Client: How does an antibody grip a surface where acidic side chains lie among aromatic rings and exposed backbone? That is the problem on this face of the bacterial divalent-cation tolerance protein CutA.

The target sequence is: MAEAVVAMTTTNTEREAKSLASLLVSKRCAACVQIVSKINSVYEWEGEIHSDQEYLLMIKTQEKLVDKVKNLIIENHSYEVPEFLVLPVVDSTEDYMNWICRVTK

The starting antibody Fv is: VH: QVQLVQSGAEVKKPGSSVKVSCKASGYTFTSIRINWVRQAPGQGLEWMGRINPYSGSTDYNGKFKGRVTITADKSTSTAYMELSSLRSEDTAVYYCARGGMKPRALAYWGQGTLVTVSS VL: DIVMTQTPLSLPVTPGEPASISCRSSKSFDDDLGELFIYWYLQKPGQSPQLLIYQVSKRESGVPDRFSGSGSGTDFTLKISRVEAEDVGVYYCAQDLNGRPTFGGGTKVEIK

Predicted complex (target, then binder):
């Protein structure tokens, strides 16, 4: 069975989120990118607590394509230190998994 | 407090090399990339390249390809820029700089190092 | 490389009057998220550059609100609503799309 993952990153604006999503799908390294709007991110950076409004990208792809997705995000992301986290898919439907594999390389 | 402290001014002959240091303090040295930017007298700013101090990975401005080498020493929290085959046109103030976590904009700059290339 | 063209090259101003600096890019920033990669720096006499504005219009911490940035596409503007003596220096626009920064040629603001 092919191994699927959900990769996650965040962006400052919806425009950036849409552009990254289009890039990933057009390069066939993601089957689907869902954009969750207007999340709030609270974090510490260099001794200070920050609170930002962001856009969360949930990127559906195969595990074997993670490095390609990561490199595209790093090259094209507006952040210096972008989030990039990968979660394993432990279960899915056969038809959905077949679709992910068919539309990604 | 984030600080980038550079080595002192240098006078070099054409054809030689210069290595400028940039010592970082006030943050985790490996957490963010260090950029190098130069400014010839009376001229604007020119990006030379950068290094990721964690991985050692570098990116260079193609104008300087083959002449610039950027390195980092994790143990001393120091980045270095070496420019070889120096010419009089390389006379400039050389800056190290870094951004913040989110905007890539260069928020923190070293004091600059004047490199004079003369015969 | 993306070329950033600034006008004017020199901008003598009377204290208390407004100033406006234009920056034009050789590449449109609409569809490539370029608005997120446009910055403004000030280099005061004898100092290192300092960040003023990031992402077209956001002021860096400690930057007075008399500085404002705007623009889209290929055209970007920095405005100073009332110039003060400490605002003298060379202003640079910059872009960092694809992680390859380029800078405008600079605009020298000076008191006349």
């Amino acid at each position: 069975m092919a191994e699927a993952v959900v990769a996650m990153t965040t962006t400052n604006t919806e425009r950036e989120a849409k552009s990254l999503a289009s890039l990933l799908v057009s390069k066939r390294c993601a089957a689907c990118v869902q954009i969750v709007s207007k999340i709030n991110s609270v974090y510490e950076w260099e001794g200070e607590i920050h609170s930002d409004q962001e856009y969360l990208l949930m990127i559906k792809t195969q595990e074997k394509l993670v490095d390609k997705v990561k490199n595209l995000i790093i090259e094209n992301h507006s952040y210096e230190v972008p989030e990039f986290l990968v979660l394993p898919v432990v279960d899915s439907t056969e038809d959905y998994m077949n679709w992910i594999c068919r539309v990604t390389k | 407090q984030v600080q980038l402290v550079q080595s002192g001014a240098e006078v070099k002959k054409p054809g030689s090399s210069v290595k400028v240091s940039c010592k970082a303090s006030g943050y985790t040295f490996t957490s963010i990339r260090i950029n190098w930017v130069r400014q010839a007298p009376g001229q604007g700013l020119e990006w030379m390249g950068r290094i990721n101090p964690y991985s050692g990975s570098t990116d260079y401005n193609g104008k300087f390809k083959g002449r610039v080498t950027i390195t980092a020493d994790k143990s001393t929290s120091t980045a270095y820029m070496e420019l070889s085959s120096l010419r009089s046109e390389d006379t400039a103030v050389y800056y190290c700089a870094r951004g913040g976590m989110k905007p890539r904009a260069l928020a923190y700059w070293g004091q600059g190092t004047l490199v004079t290339v003369s015969s | 490389d993306i070329v950033m063209t600034q006008t004017p090259l020199s901008l003598p101003v009377t204290p208390g009057e407004p100033a406006s600096i234009s920056c034009r890019s050789s590449k449109s920033f609409d569809d490539d998220l370029g608005e997120l990669f446009i910055y403004w720096y000030l280099q005061k006499p004898g100092q290192s550059p300092q960040l003023l504005i990031y992402q077209v219009s956001k002021r860096e911490s400690g930057v007075p609100d008399r500085f404002s940035g705007s623009g889209s596409g290929t055209d970007f503007t920095l405005k100073i609503s009332r110039v003060e003596a400490e605002d003298v220096g060379v202003y640079y626009c910059a872009q960092d799309l694809n992680g390859r920064p380029t800078f405008g040629g600079g605009t020298k603001v000076e008191i006349k």

Consultant: Burying a charged or polar group costs it water, so it generally needs a partner. All structures and binding effects here are computational predictions, not measurements. H: and L: mark the antibody's heavy and light chains, each numbered sequentially; unprefixed residues are the target's.

Client: What happens with L:p.Leu36Asp + L:p.Phe37Leu?

Consultant: In CDR-L1, L:Leu36 rests against Glu16 and Ser78, and L:Phe37 against His77 and Ser78. The candidate scores below the start. It has no reliable pose, but aspartate might repel Glu16, and leucine offers less surface than a ring.

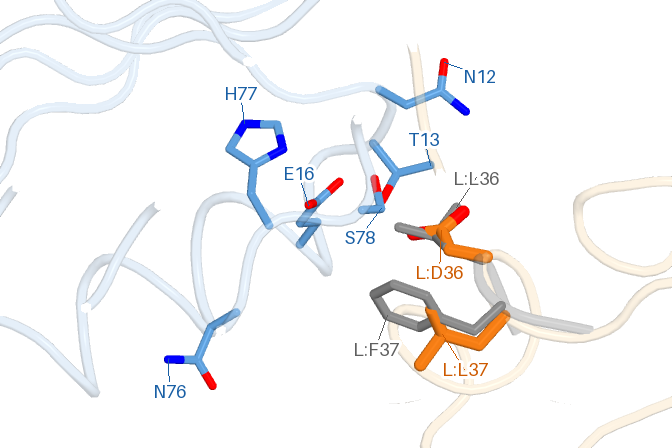
L:p.Leu36Asp + L:p.Phe37Leu on the earlier design's pose near Glu16, His77 and Ser78, with old side chains gray, new ones orange and target residues blue. Each close-up shows one of several predicted models, with close polar atoms joined by dashes; only those that persist from model to model count as bonds in the text.

Client: And H:p.Arg33Tyr + H:p.Met101Asn?

Consultant: H:Arg33 forms a salt bridge with Glu80. H:Met101, in CDR-H3, lies against Tyr43, Trp45 and Val81 and makes backbone hydrogen bonds with Glu80 and Val81. The calculation disfavors the pair. Placement is uncertain; losing a charge partner and making a hydrophobic contact polar could both hurt.

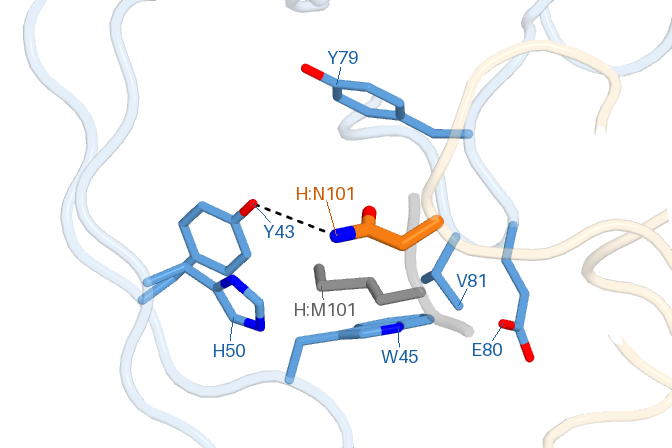
H:p.Met101Asn near Tyr43, Trp45 and Val81.

Client: What about H:p.Ser31Met + H:p.Gly100Arg + L:p.Leu33Met?

Consultant: H:Ser31 grazes Trp45 and Val81, H:Gly100 grazes Glu80, and L:Leu33 sits against the helix at Arg15, Glu16 and Ser19. This is a predicted loss. Without a dependable pose, contacts cannot explain it.

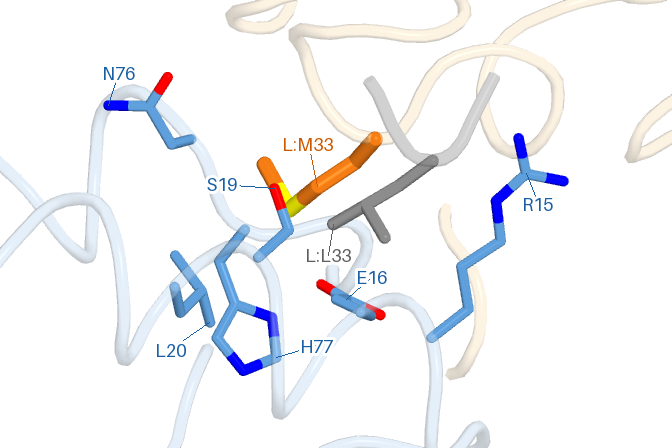
L:p.Leu33Met beside Arg15, Glu16 and Ser19.

Client: How does H:p.Tyr27Trp + H:p.Arg104Leu + L:p.Phe37Leu fare?

Consultant: H:Tyr27 contacts Glu46, and L:Phe37 contacts His77 and Ser78. H:Arg104 hydrogen-bonds to the backbone of Ile74 and His77 and leans on Glu80. The modelled interface deteriorates. No clear pose emerges, though leucine's side chain cannot replace arginine's hydrogen bonds, which may matter.

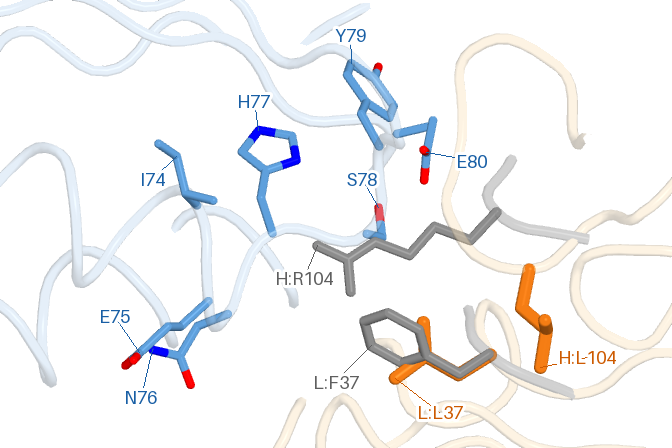
H:p.Arg104Leu + L:p.Phe37Leu on the earlier design's pose, near Ile74, His77 and Glu80.

Client: And H:p.Pro103Glu + H:p.Arg104Leu + H:p.Tyr108Trp?

Consultant: H:Pro103 brushes Ser78 and Glu80, H:Tyr108 brushes Glu46, and H:Arg104 holds the backbone as before. The combination is predicted to be deleterious. Its geometry is unresolved, but removing a positive charge and adding a negative one near Glu80 is a plausible cause.

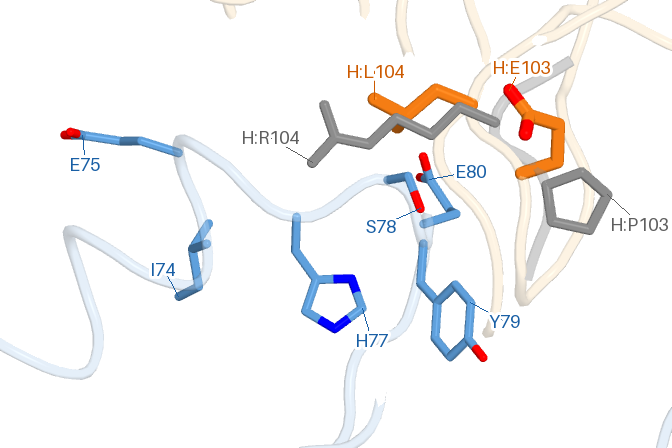
H:p.Pro103Glu + H:p.Arg104Leu near Ser78 and Glu80.

Client: What does H:p.Tyr27Phe + H:p.Gly99Pro + H:p.Gly100Asn do?

Consultant: H:Tyr27 rests on Glu46, H:Gly99 has no steady contact, and H:Gly100 skims Glu80. The modelled interface improves, making this the running best. H:Pro99 now packs against Glu80, while H:Phe27 only skims Glu46 and H:Asn100 only skims Glu80. H:Lys102 loses its backbone bond with Glu80. Replacing flexible glycines may steady CDR-H3, though no single mutation can be credited.

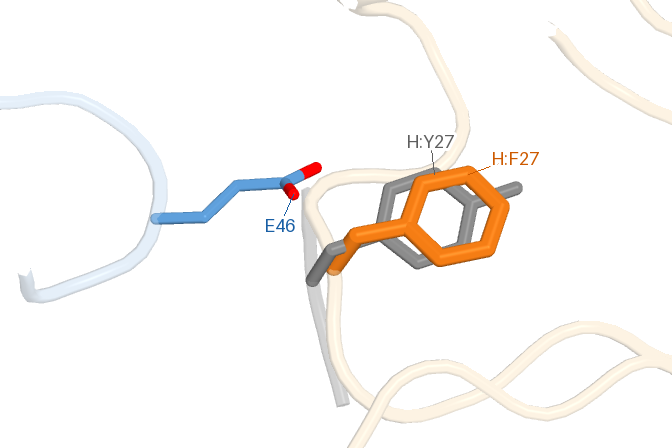
H:p.Tyr27Phe beside Glu46.

Client: From there, what about H:p.Met101Val + H:p.Arg104Thr?

Consultant: H:Met101 covers Tyr43, Trp45 and Val81, and H:Arg104 bonds to the backbone of Ile74, His77 and Ser78. The predicted loss is large. There is no trustworthy pose; short, branched side chains probably cannot reach as far as the originals.

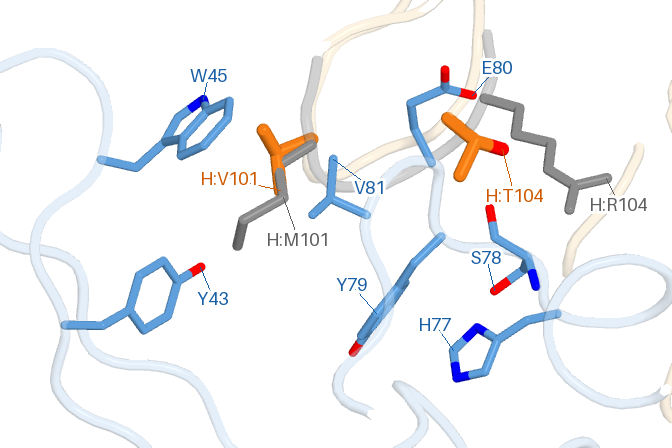
H:p.Met101Val + H:p.Arg104Thr on the earlier design's pose, near Tyr43, Trp45, His77 and Glu80.

Client: And L:p.Leu36Asn + L:p.Gly99Arg?

Consultant: L:Leu36 touches Glu16 and Ser78, while L:Gly99 in CDR-L3 has no steady partner. The calculation favors the pair, and both carry forward. L:Asn36 hydrogen-bonds to Glu16 and the Asn76 backbone, and L:Arg99 forms a salt bridge with Glu80, although H:Arg33 loses some contact there. Unlike the earlier aspartate, asparagine is neutral and donates hydrogen bonds, which likely suits Glu16.

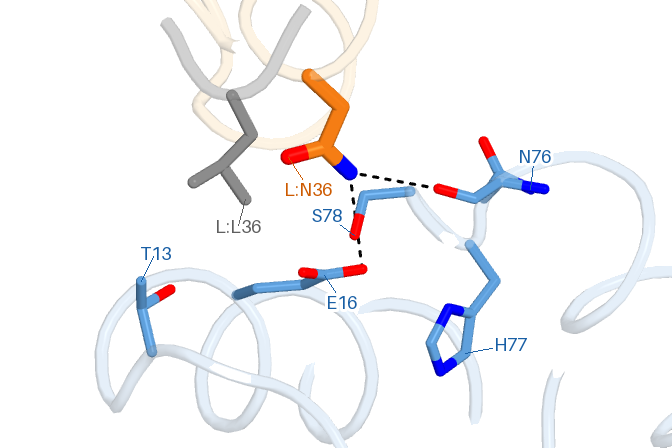
L:p.Leu36Asn near Glu16, Asn76 and Ser78.

Client: How about H:p.Ser31Tyr + H:p.Arg33Tyr + H:p.Lys102Trp?

Consultant: H:Ser31 now rests on Trp45, and H:Arg33 pairs with Glu80. H:Lys102 forms salt bridges with Asp52 and Glu54, hydrogen-bonds to Tyr43 and touches Tyr79. This candidate scores below the running best. H:Tyr31 keeps the Trp45 contact and H:Trp102 lies against Ser78 and Tyr79, but H:Tyr33 hardly reaches Glu80. Both replaced cations' salt bridges vanish, as does that between H:Arg98 and Glu46. Aromatic packing apparently cannot compensate.

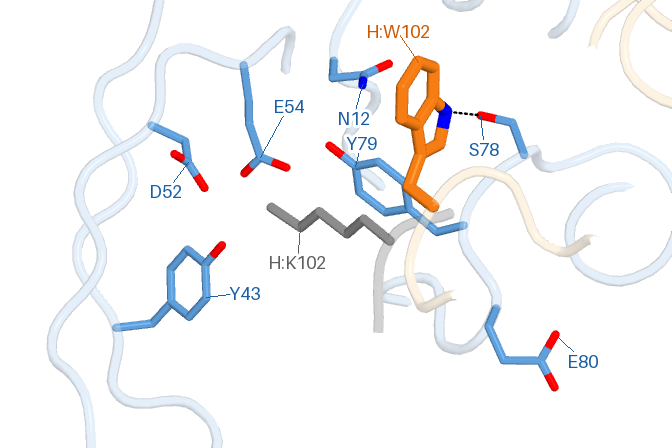
H:p.Lys102Trp among Asp52, Glu54, Ser78 and Tyr79.

Client: What of L:p.Asp32Pro + L:p.Tyr54Trp + L:p.Lys58Leu?

Consultant: L:Asp32 forms a salt bridge with Arg15 and a hydrogen bond with Ser19. Framework residue L:Tyr54 has no steady contact, and L:Lys58 grazes Asn12 and Thr13. The set is predicted to be beneficial and becomes the running best. L:Pro32 gives up those bonds and L:Leu58 only grazes Asn12, but L:Trp54 packs against Asn12. H:Asn100 gains a hydrogen bond to Trp45, and H:Lys102 gains backbone bonds with Tyr79 and Glu80. A better overall fit may outweigh the lost charge pair.

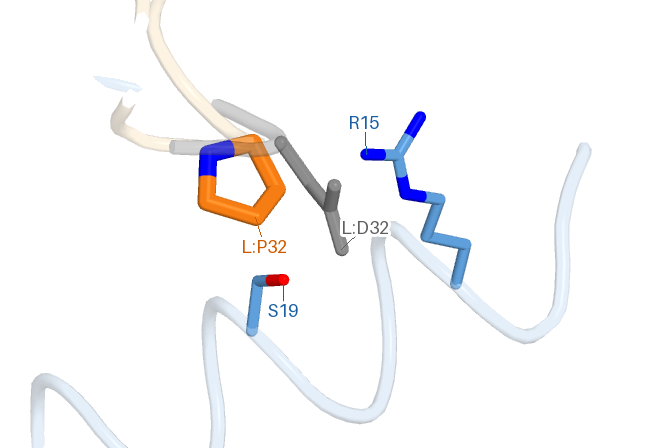
L:p.Asp32Pro beside Arg15 and Ser19.

Client: And H:p.Met101Leu + L:p.Gly34Ala + L:p.Trp54Tyr?

Consultant: H:Met101 spans Tyr43, Trp45 and Val81, L:Gly34 has no steady contact, and L:Trp54 meets Asn12. The modelled interface deteriorates. H:Leu101 loses Tyr43 and the backbone bond with Val81, L:Tyr54 loses Asn12, and L:Ala34 finds no partner. Reach seems to matter, since even a hydrophobic substitute for methionine covers less of the patch.

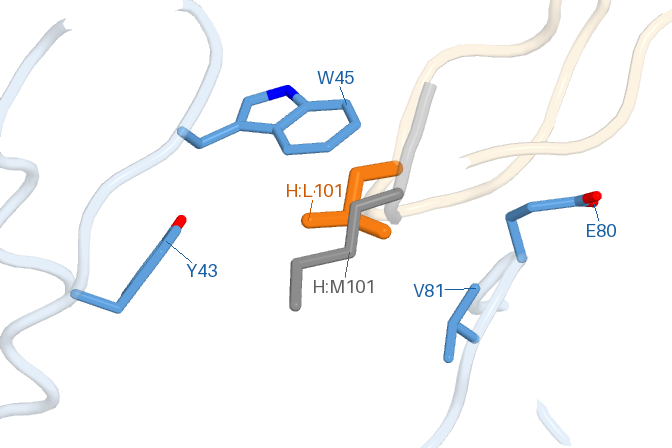
H:p.Met101Leu near Tyr43, Trp45 and Val81.

Client: What happens with H:p.Phe27Trp + H:p.Ser31Phe + L:p.Phe37Leu?

Consultant: H:Phe27 rests on Glu46, H:Ser31 lightly touches Trp45 and Val81, and L:Phe37 lies against Asn76 and His77. The calculation strongly disfavors this candidate. The new rings contact Glu46 and Trp45, but L:Leu37 only brushes His77 and Ser78. L:Asn36 loses its bonds to Glu16 and Asn76, and L:Trp54 loses Asn12. Phenylalanine may brace CDR-L1, although leucine never appears alone.

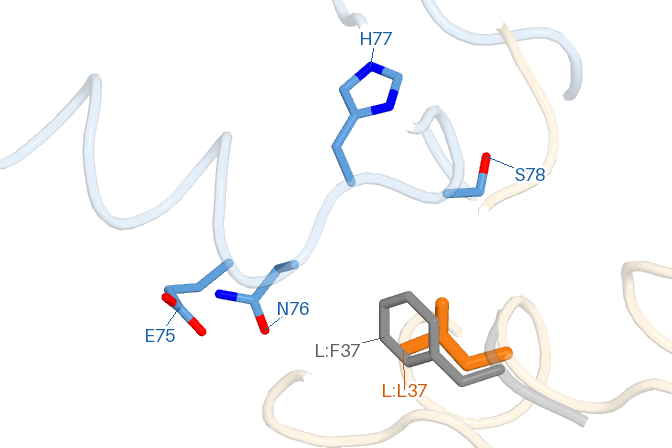
L:p.Phe37Leu near Asn76, His77 and Ser78.

Client: And H:p.Arg104Gln + L:p.Phe37Trp?

Consultant: H:Arg104 currently bonds to the backbone of Ile74, Glu75, His77 and Ser78, while L:Phe37 contacts Asn76 and His77. The result is a predicted loss. H:Gln104 bonds to His77, Ser78 and Tyr79 but misses Ile74 and Glu75, and L:Trp37 shifts to Glu75 and Asn76. Arginine's length and charge probably suit the carbonyls exposed at this helix end.

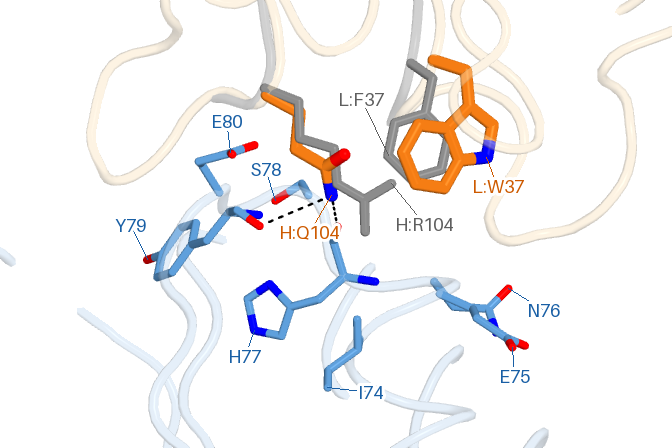
H:p.Arg104Gln + L:p.Phe37Trp along the stretch from Ile74 to Glu80.

Client: How does H:p.Phe27Tyr + L:p.Glu35Ile + L:p.Val56Lys compare?

Consultant: H:Phe27 touches Glu46, L:Glu35 forms a salt bridge with Arg15, and L:Val56 has no steady contact. The candidate scores above the running best and replaces it. The restored H:Tyr27 still touches Glu46, L:Ile35 packs against Arg15, and L:Lys56 has no steady partner. L:Asn36 and the L:Pro32 backbone gain hydrogen bonds to Arg15, and L:Trp54 reaches Ser78, though some hydrogen bonds elsewhere disappear. Arg15 seems well served by packing and neutral partners, and the added positive charge may suit this acidic site.

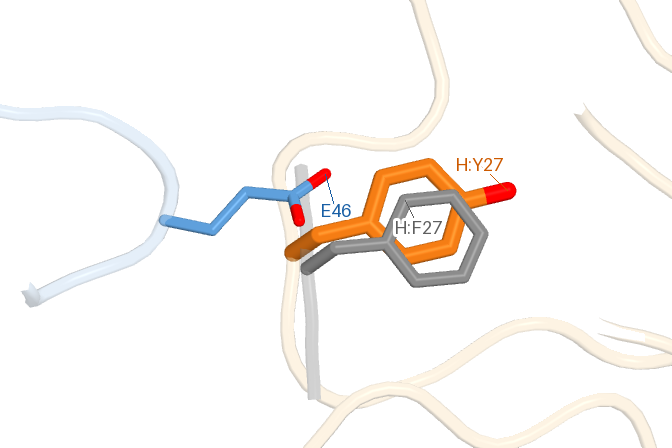
H:p.Phe27Tyr beside Glu46.

Client: What about H:p.Ser57Gly + L:p.Glu60Ala?

Consultant: Neither residue, in CDR-H2 and CDR-L2 respectively, steadily touches the target. The pair is predicted to be neutral and is not kept. The replacements make no steady contact either, which likely explains it.

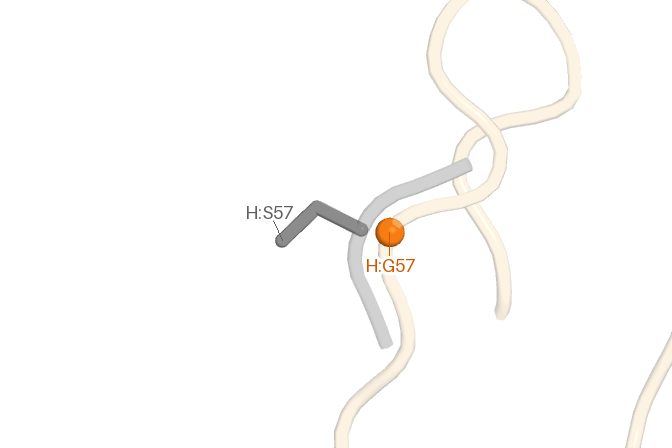
H:p.Ser57Gly, with no target residue close enough to draw.

Client: And H:p.Ser31Tyr + H:p.Arg104Thr + L:p.Ile35Trp?

Consultant: H:Ser31 skims Trp45 and Val81, H:Arg104 bonds to the Ile74 and His77 backbone, and L:Ile35 rests on Arg15. This scores far below the running best. H:Thr104 makes only a backbone bond with Ser78, H:Tyr31 still just skims its neighbors, and L:Trp35 hardly meets Arg15. The added bulk seems to buy nothing while arginine's reach is lost.

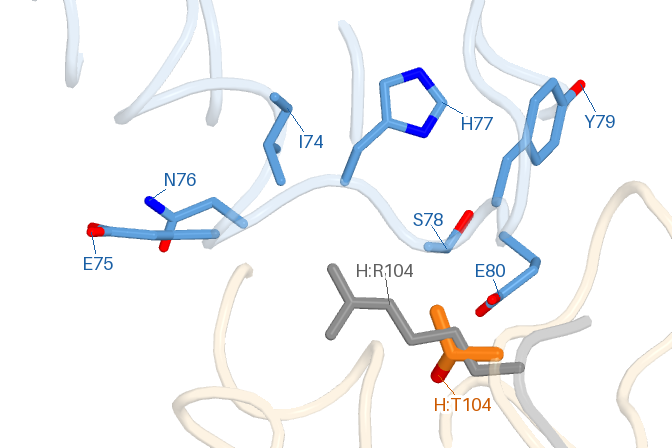
H:p.Arg104Thr near Ile74, His77 and Ser78.

Client: Which design is best overall?

Consultant: The one that takes in H:p.Phe27Tyr + L:p.Glu35Ile + L:p.Val56Lys. It scores far above the start, with moderate confidence in its predicted interface.

Its sequence is: VH: QVQLVQSGAEVKKPGSSVKVSCKASGYTFTSIRINWVRQAPGQGLEWMGRINPYSGSTDYNGKFKGRVTITADKSTSTAYMELSSLRSEDTAVYYCARPNMKPRALAYWGQGTLVTVSS VL: DIVMTQTPLSLPVTPGEPASISCRSSKSFDDPLGINFIYWYLQKPGQSPQLLIWQKSLRESGVPDRFSGSGSGTDFTLKISRVEAEDVGVYYCAQDLNRRPTFGGGTKVEIK

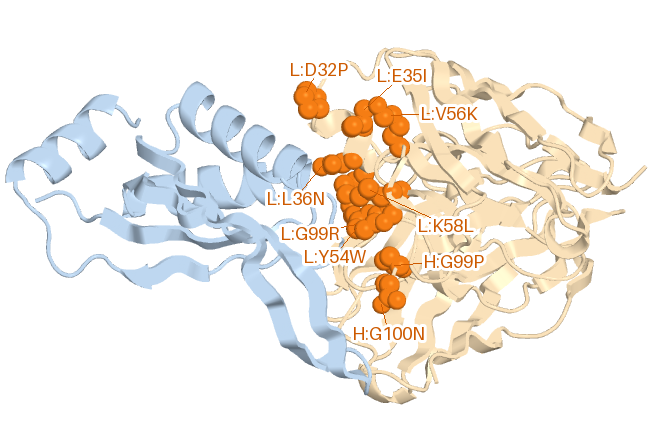
The final complex, with the target pale blue, the binder pale orange and side chains that differ from the start as orange spheres.

Client: So what does this target want from a binder?

Consultant: The predictions favor cations facing its acids: H:Arg33 and L:Arg99 at Glu80, H:Arg98 at Glu46, and H:Lys102 at Asp52 and Glu54. They favor long side chains too: flexible, hydrophobic H:Met101 across Tyr43, Trp45 and Val81, and H:Arg104 donating hydrogen bonds to the Ile74 and His77 backbone. H:Pro99 adds packing at Glu80, and H:Asn100 a bond to Trp45.

On the light chain they favor a neutral amide at L:36, phenylalanine at L:37, tryptophan at L:54, and nonpolar L:Pro32, L:Leu33 and L:Ile35 along the helix bearing Arg15.

Because the mutations come in groups, each preference is an inference. The calculation argues against shortening H:Met101 or H:Arg104, trading salt-bridging cations for rings, enlarging H:Ser31, and placing acids beside Glu16 or Glu80.